Q: How does a small protein grip a surface where tryptophans, tyrosines and aliphatic side chains sit among aspartates? It has to cover the greasy groups without stranding the charges away from water. The target is a DUF3841 domain-containing protein from Enterococcus, and the binder is an 80-residue minibinder.

Target sequence: MKIYTIQPKDFLYFVDKEGYIMPQKYDWDKDTKEWLSDMKDVYQWMANQYSNRTNLPLDRYLIWVYFRMRDVSWKYVDFDKHNVFCFEVPNKLLYKNFLWSDLIDWHSHLNHIENWETKTDIFDFDLKKHSKNIVPQGVTTRLKKEWIKKVYKKT

Starting binder: GEEEVVEKIAEAFLKDLKENPEKPPSSDIFPPPFPKINFKLKLFVEKNLPEAFRPKFKELLDEILKKVFTTAFEEGILKN

The predicted pose of the binder on its target:
Amino acid sequence: MKIYTIQPKDFLYFVDKEGYIMPQKYDWDKDTKEWLSDMKDVYQWMANQYSNRTNLPLDRYLIWVYFRMRDVSWKYVDFDKHNVFCFEVPNKLLYKNFLWSDLIDWHSHLNHIENWETKTDIFDFDLKKHSKNIVPQGVTTRLKKEWIKKVYKKT
Amino acid sequence: GEEEVVEKIAEAFLKDLKENPEKPPSSDIFPPPFPKINFKLKLFVEKNLPEAFRPKFKELLDEILKKVFTTAFEEGILKN
Repeated sequence: MKIYTIQPKDFLYFVDKEGYIMPQKYDWDKDTKEWLSDMKDVYQWMANQYSNRTNLPLDRYLIWVYFRMRDVSWKYVDFDKHNVFCFEVPNKLLYKNFLWSDLIDWHSHLNHIENWETKTDIFDFDLKKHSKNIVPQGVTTRLKKEWIKKVYKKT
Repeated sequence: GEEEVVEKIAEAFLKDLKENPEKPPSSDIFPPPFPKINFKLKLFVEKNLPEAFRPKFKELLDEILKKVFTTAFEEGILKN
């Protein structure tokens, strides 16, 4: 099945011995750094949920992905610095090595900061259930360069 | 009522988002997806929610967020 991610142009340059992509540290602007600092504990909690559910170590930055091409924010992609990468991932691995959620539920979860540690049901997401009101998004540490299907670039 | 307030605030935020054509911060294009729009929405609701509805702020924020994101994806504001 195909998945989509917005990443820096050098995203495919750094891979481990087994061909898995190693995302590099991103230099966020000041406002984004401040926002991410404020949300650090929630994002660390999400990373721990990923590791616990997949049984994979947190040995690299998590890669955020969309399940559907139409869910990519194409208008807001900065194609001077980024590409949109399409990967074809074996179906078993989409369930095994990814943590899926509804994007809208995730953002609602971010707004309930005092309860976020106890609300794990947002990750009980079924990839087979999607509609115009459900935006499947996922995270993974295990995305192979050889699964690349297409790279959308500035023309 | 509550439904009317949700719709009015969601529509006002979407109008403001459409009319301010500066690129969203890179966080809207790069992982984690859309966190800065969510933060802007929270601040917008904090500013614009009528006082009578403030005891239900968190519940109404969730309803407004769902309306905004659903409409934005349906209308292509965030996808092309």

A: The structures and binding outcomes here are all predictions, with no measured affinities behind them. Each variant is compared with the template, meaning the best design so far. Substitutions are always in the binder, which at first has no reliably modelled position on the target.

Q: What do N38Q in helix 2 and F69T in helix 3 do together?

A: The variant ranks lower, so the start remains the template. An amide side chain lengthens and an aromatic ring gives way to a small polar group, but neither design docks convincingly, so contacts cannot explain the result.

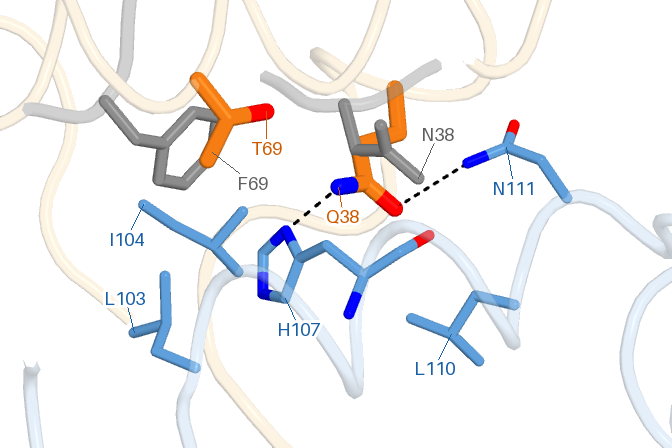
N38Q and F69T near target L103, I104, H107 and N111, with old side chains gray, new ones orange and target residues blue. The close-ups each come from a single predicted structure, whose polar contacts are dashed; the text follows the consensus of the predictions, so the two can differ.

Q: What about F30Y, in the loop before helix 2?

A: Predicted affinity is far higher, and this becomes the template. The binder now takes a definite position, with Y30 against target W28. Tyrosine keeps the ring and adds a hydroxyl, which may suit a partly exposed spot, though no specific hydrogen bond accounts for the gain.

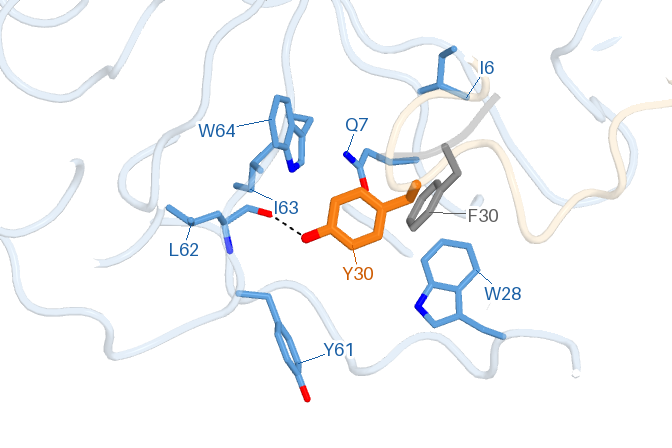
F30Y with target I6, W28, Y61 and W64.

Q: And S27T, in the same loop?

A: The ranking is essentially unchanged, and S27 stays. Serine lies against target W28, while threonine, with its extra methyl, lies against target Y26. One aromatic neighbour seems about as useful as the other.

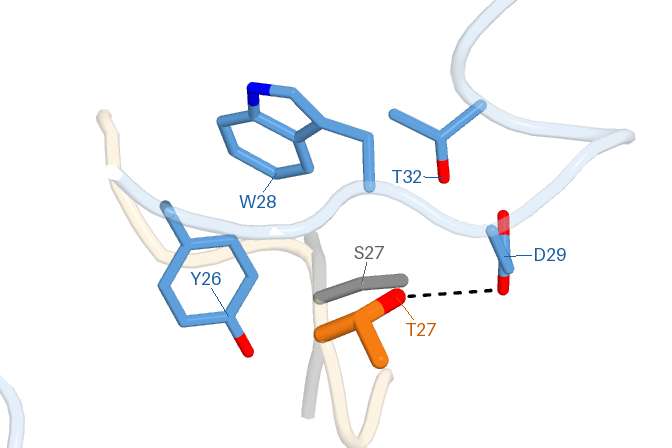
S27T with target Y26, W28, D29 and T32.

Q: How does K79Q fare, near the C terminus?

A: It ranks higher and is carried forward. K79 forms a salt bridge with target D71, whereas Q79 hydrogen-bonds to the backbone of target D71 and V72 and rests on W74. A neutral amide may fit this stretch of backbone better than a charge does. Elsewhere, binder P21, K66 and F73 gain contacts with target Y76, I104 and D71 respectively, while F73 leaves target I104 and binder E74 loses its hydrogen bond to target N133.

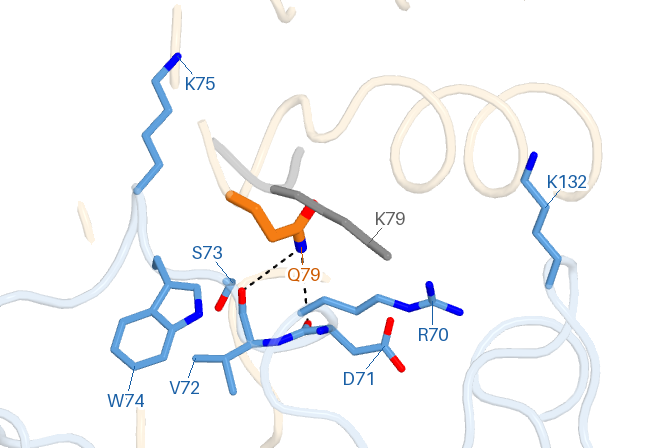
K79Q with target D71, V72, S73 and W74.

Q: What happens with F34A, early in helix 2?

A: The modelled interaction gets far weaker. F34 nestles among target Y66, S73, L103 and H107, and with alanine the binder has no dependable placement. A methyl group probably cannot fill the space the ring occupies.

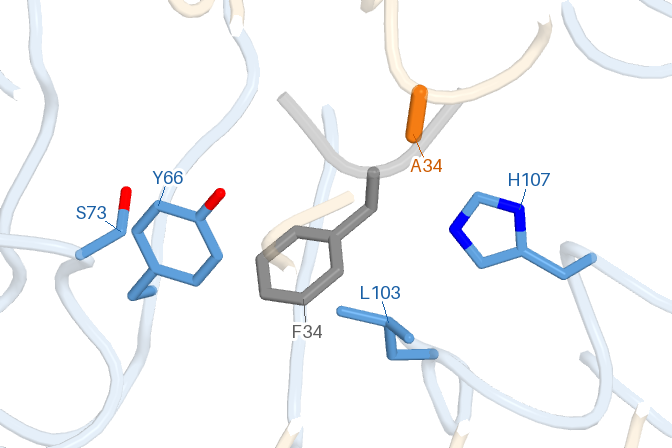
F34A with target Y66, S73, L103 and H107.

Q: And L61V, in helix 3?

A: That ranks far lower. L61 touches target N111, and the valine variant has no settled binding mode. That contact alone hardly explains so large a drop. Valine is shorter and less suited to helices, so the binder's own structure may suffer.

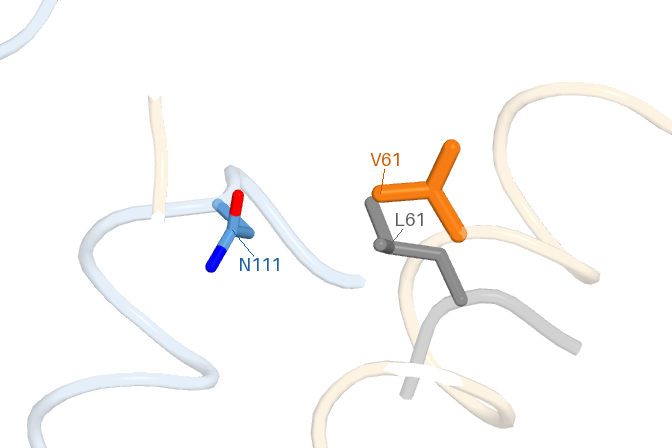
L61V beside target N111.

Q: What does K42N do in helix 2?

A: Predicted affinity is lower. The salt bridge from K42 to target D38 gives way to a hydrogen bond with target N111, and binder F39 loses its contact with target W35 amid other rearrangements. Lysine's reach and positive charge seem the better match here.

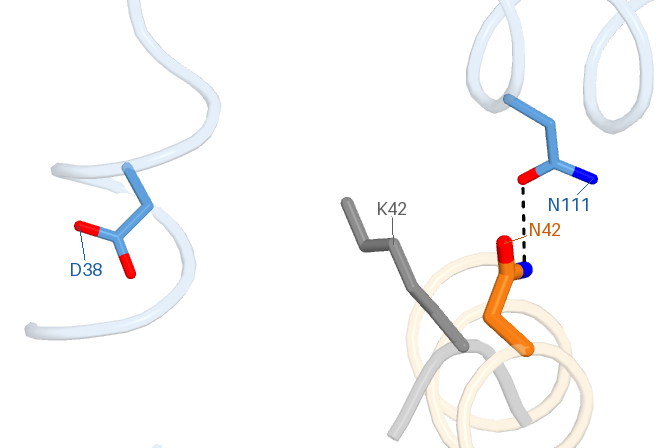
K42N with target D38 and N111.

Q: How about P35R, near the start of that helix?

A: It ranks far lower. P35 sits against target W35, while arginine lies against target H107 and hydrogen-bonds to it through the binder backbone. The whole binder shifts, and its F34 loses target L103. The new contacts apparently do not repay that displacement.

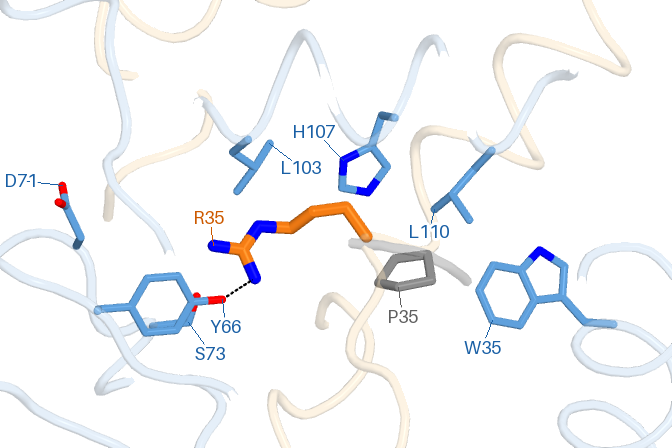
P35R with target W35, Y66, L103 and H107.

Q: And P35S at the same position?

A: Predicted affinity is again far lower. Serine keeps the contact with target W35 and adds hydrogen bonds to target Y43 and H107. However, binder F34 and N38 lose contacts with H107, and binder K36 leaves W35. Since both a long and a small replacement fare poorly, proline's rigid ring may be what positions its neighbours.

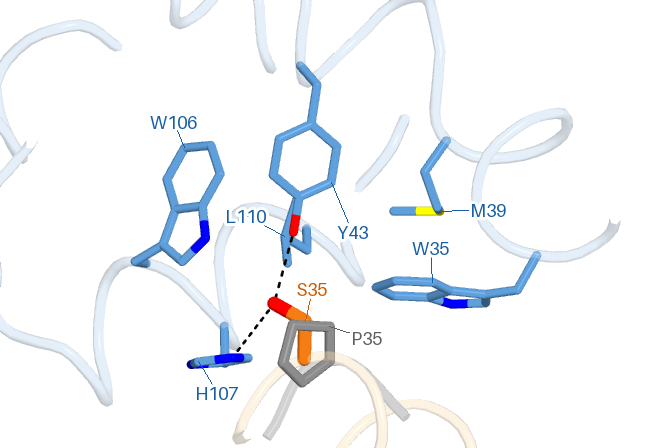
P35S with target W35, Y43 and H107.

Q: What comes of pairing F34L with F39Y in helix 2?

A: The modelled interaction becomes much weaker. L34 still reaches target L103 and H107 but misses Y66 and S73, while Y39 keeps target W35 and loses D38. Binder K42 also loses its salt bridge. Together with F34A, this suggests that position 34 needs its ring, although F39Y may share the blame.

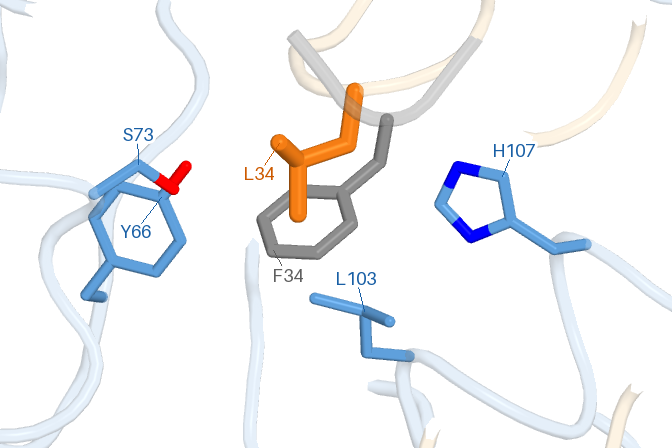
F34L with target Y66, S73, L103 and H107.

Q: What about P24R, in the loop before helix 2?

A: This variant ranks far lower. P24 lies along target Y76, V77 and D78, and with arginine no clear docking emerges. Despite the nearby aspartate, a compact residue that stiffens the loop seems preferable to a flexible cation.

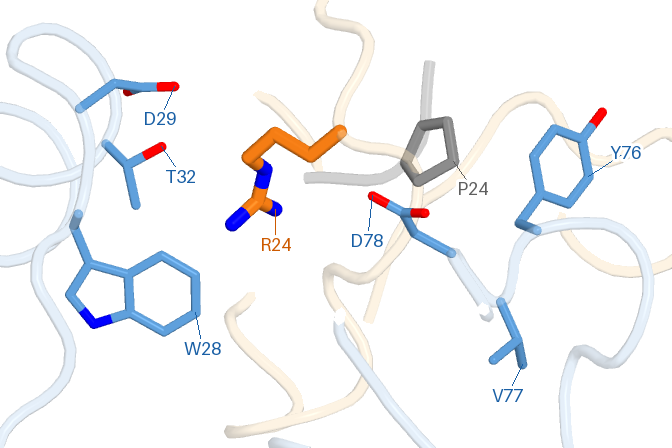
P24R with target Y76, V77 and D78.

Q: And K66L in helix 3, with L78Q in the tail?

A: Predicted affinity is far lower. In the template, K66 leans on target I104, and L78 touches target Y76 while its backbone pairs with that of target W74 and K75. The variant's placement is uncertain. Removing a charge from the helix or making the tail more polar could each be responsible.

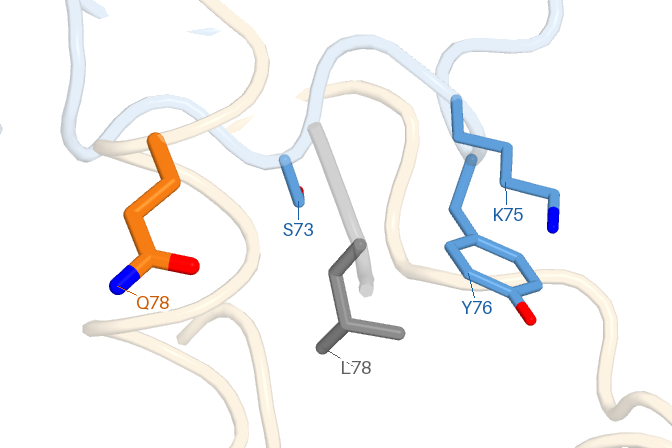
L78Q, with the variant laid onto the template's pose, beside target S73, K75 and Y76.

Q: How do the loop substitutions P31M and L78I fare together?

A: They rank far lower. P31 touches target W64, whereas methionine spreads across target W28, W35, L36 and Y43. I78 only grazes target Y76 and lacks leucine's backbone pairing, and binder Q79 loses its hydrogen bond to target D71. Isoleucine's branching near the backbone may unsettle the tail, but its effect cannot be separated from methionine's.

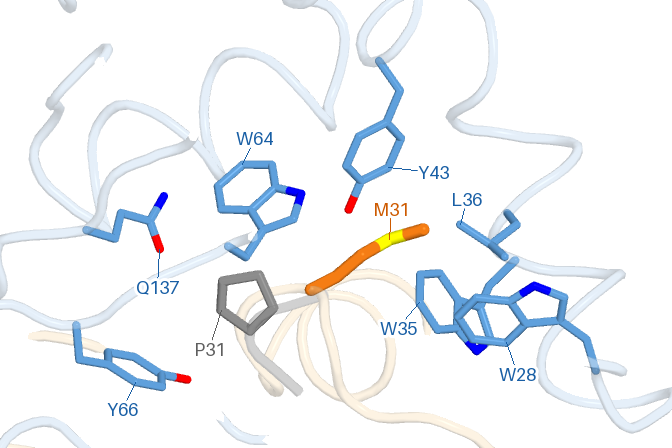
P31M with target W28, W35, L36, Y43 and W64.

Q: What about F39R with Q79Y?

A: The modelled interaction gets far weaker. Like F39, R39 lies on target W35, and it forms a salt bridge with target D38 as binder K42 loses its own, so the charge pair merely changes hands. Y79 just brushes target S73 and Y76, giving up glutamine's hydrogen bonds and its contact with target W74. Either change could be costly.

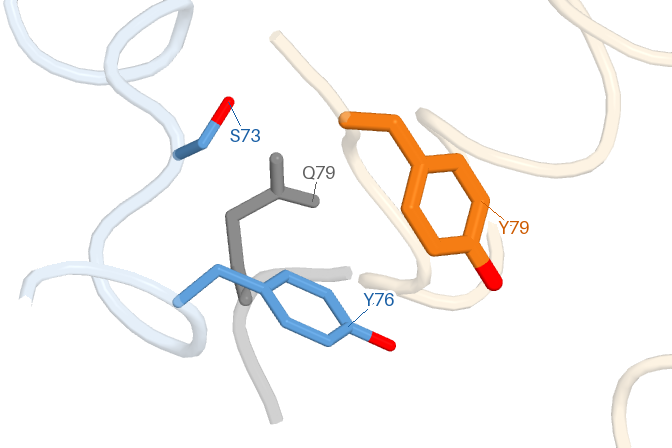
Q79Y, with the old binder laid onto the new pose, beside target S73 and Y76.

Q: And P32D, just before helix 2, with K66R?

A: The pair ranks higher, and both join the template. P32 scarcely reaches target Y66, while aspartate rests against it and forms a hydrogen bond. R66 keeps lysine's contact with target I104 and adds a salt bridge to target D105. Binder S26, S27 and D28 also gain contacts, though binder P31 leaves target W64. Both substitutions find plausible polar partners, so neither can take sole credit.

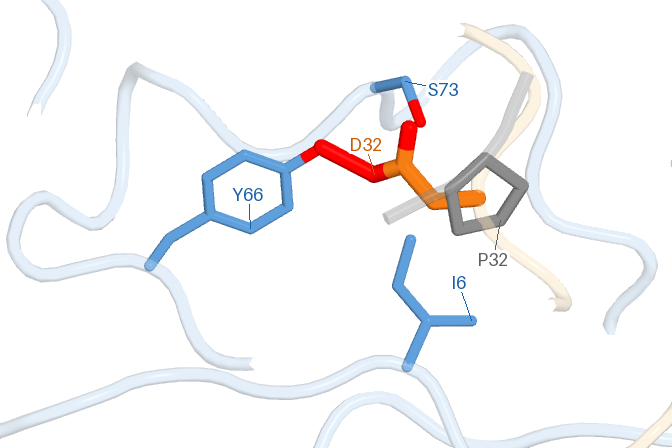
P32D with target I6, Y66 and S73.

Q: What does F73E do in helix 3?

A: Predicted affinity is lower, so F73 stays. Its ring lies against target D71, L103 and V135. Glutamate keeps only the V135 packing and brings a negative charge close to D71, so repulsion probably compounds the loss of nonpolar contact.

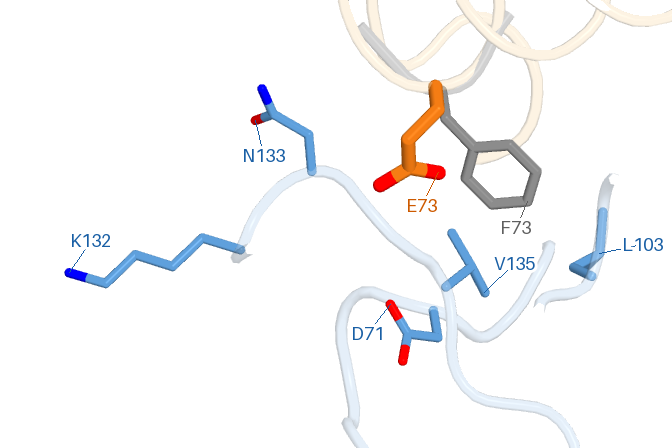
F73E with target D71, L103 and V135.

Q: Which design ranks highest overall?

A: The one carrying F30Y, P32D, K66R and K79Q. It ranks far higher than the start, and its interface is modelled with confidence.

Its sequence: GEEEVVEKIAEAFLKDLKENPEKPPSSDIYPDPFPKINFKLKLFVEKNLPEAFRPKFKELLDEILRKVFTTAFEEGILQN

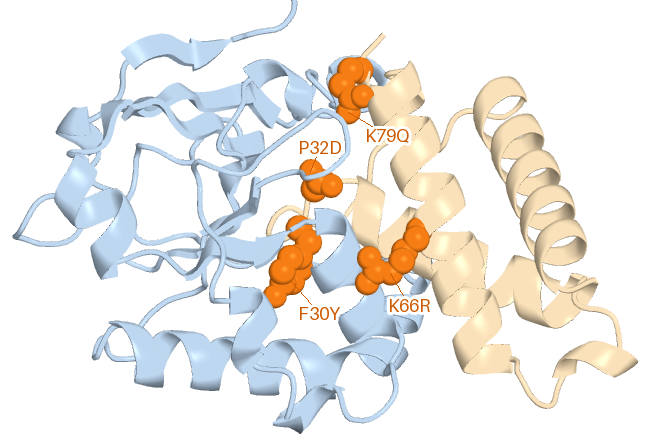
The whole complex, with the target pale blue, the binder pale orange and the side chains from F30Y, P32D, K66R and K79Q as orange spheres.

Q: So what does this target want from a binder?

A: The predictions favor aromatic rings on its nonpolar patches. That means tyrosine at binder position 30, which in the final model meets target W35, Y43 and W64, and phenylalanine at 34 and 73, both against target L103. They also favor proline at 24 and 35, against target Y76 and W35, and leucine at 61.

Around these, they favor polar groups with specific partners: lysine at 42 for target D38, glutamine at 79 for the target backbone at D71, and, judged only as a pair, aspartate at 32 for target Y66 and arginine at 66 for target D105. Binder F39 and L78 look worth keeping, though that evidence comes from paired substitutions.

The changes to avoid are shrinking the ring at 34, replacing the prolines at 24 and 35, and placing an acid beside target D71. In these models, extra hydrogen bonds are no assurance of a gain when neighbouring residues lose their contacts.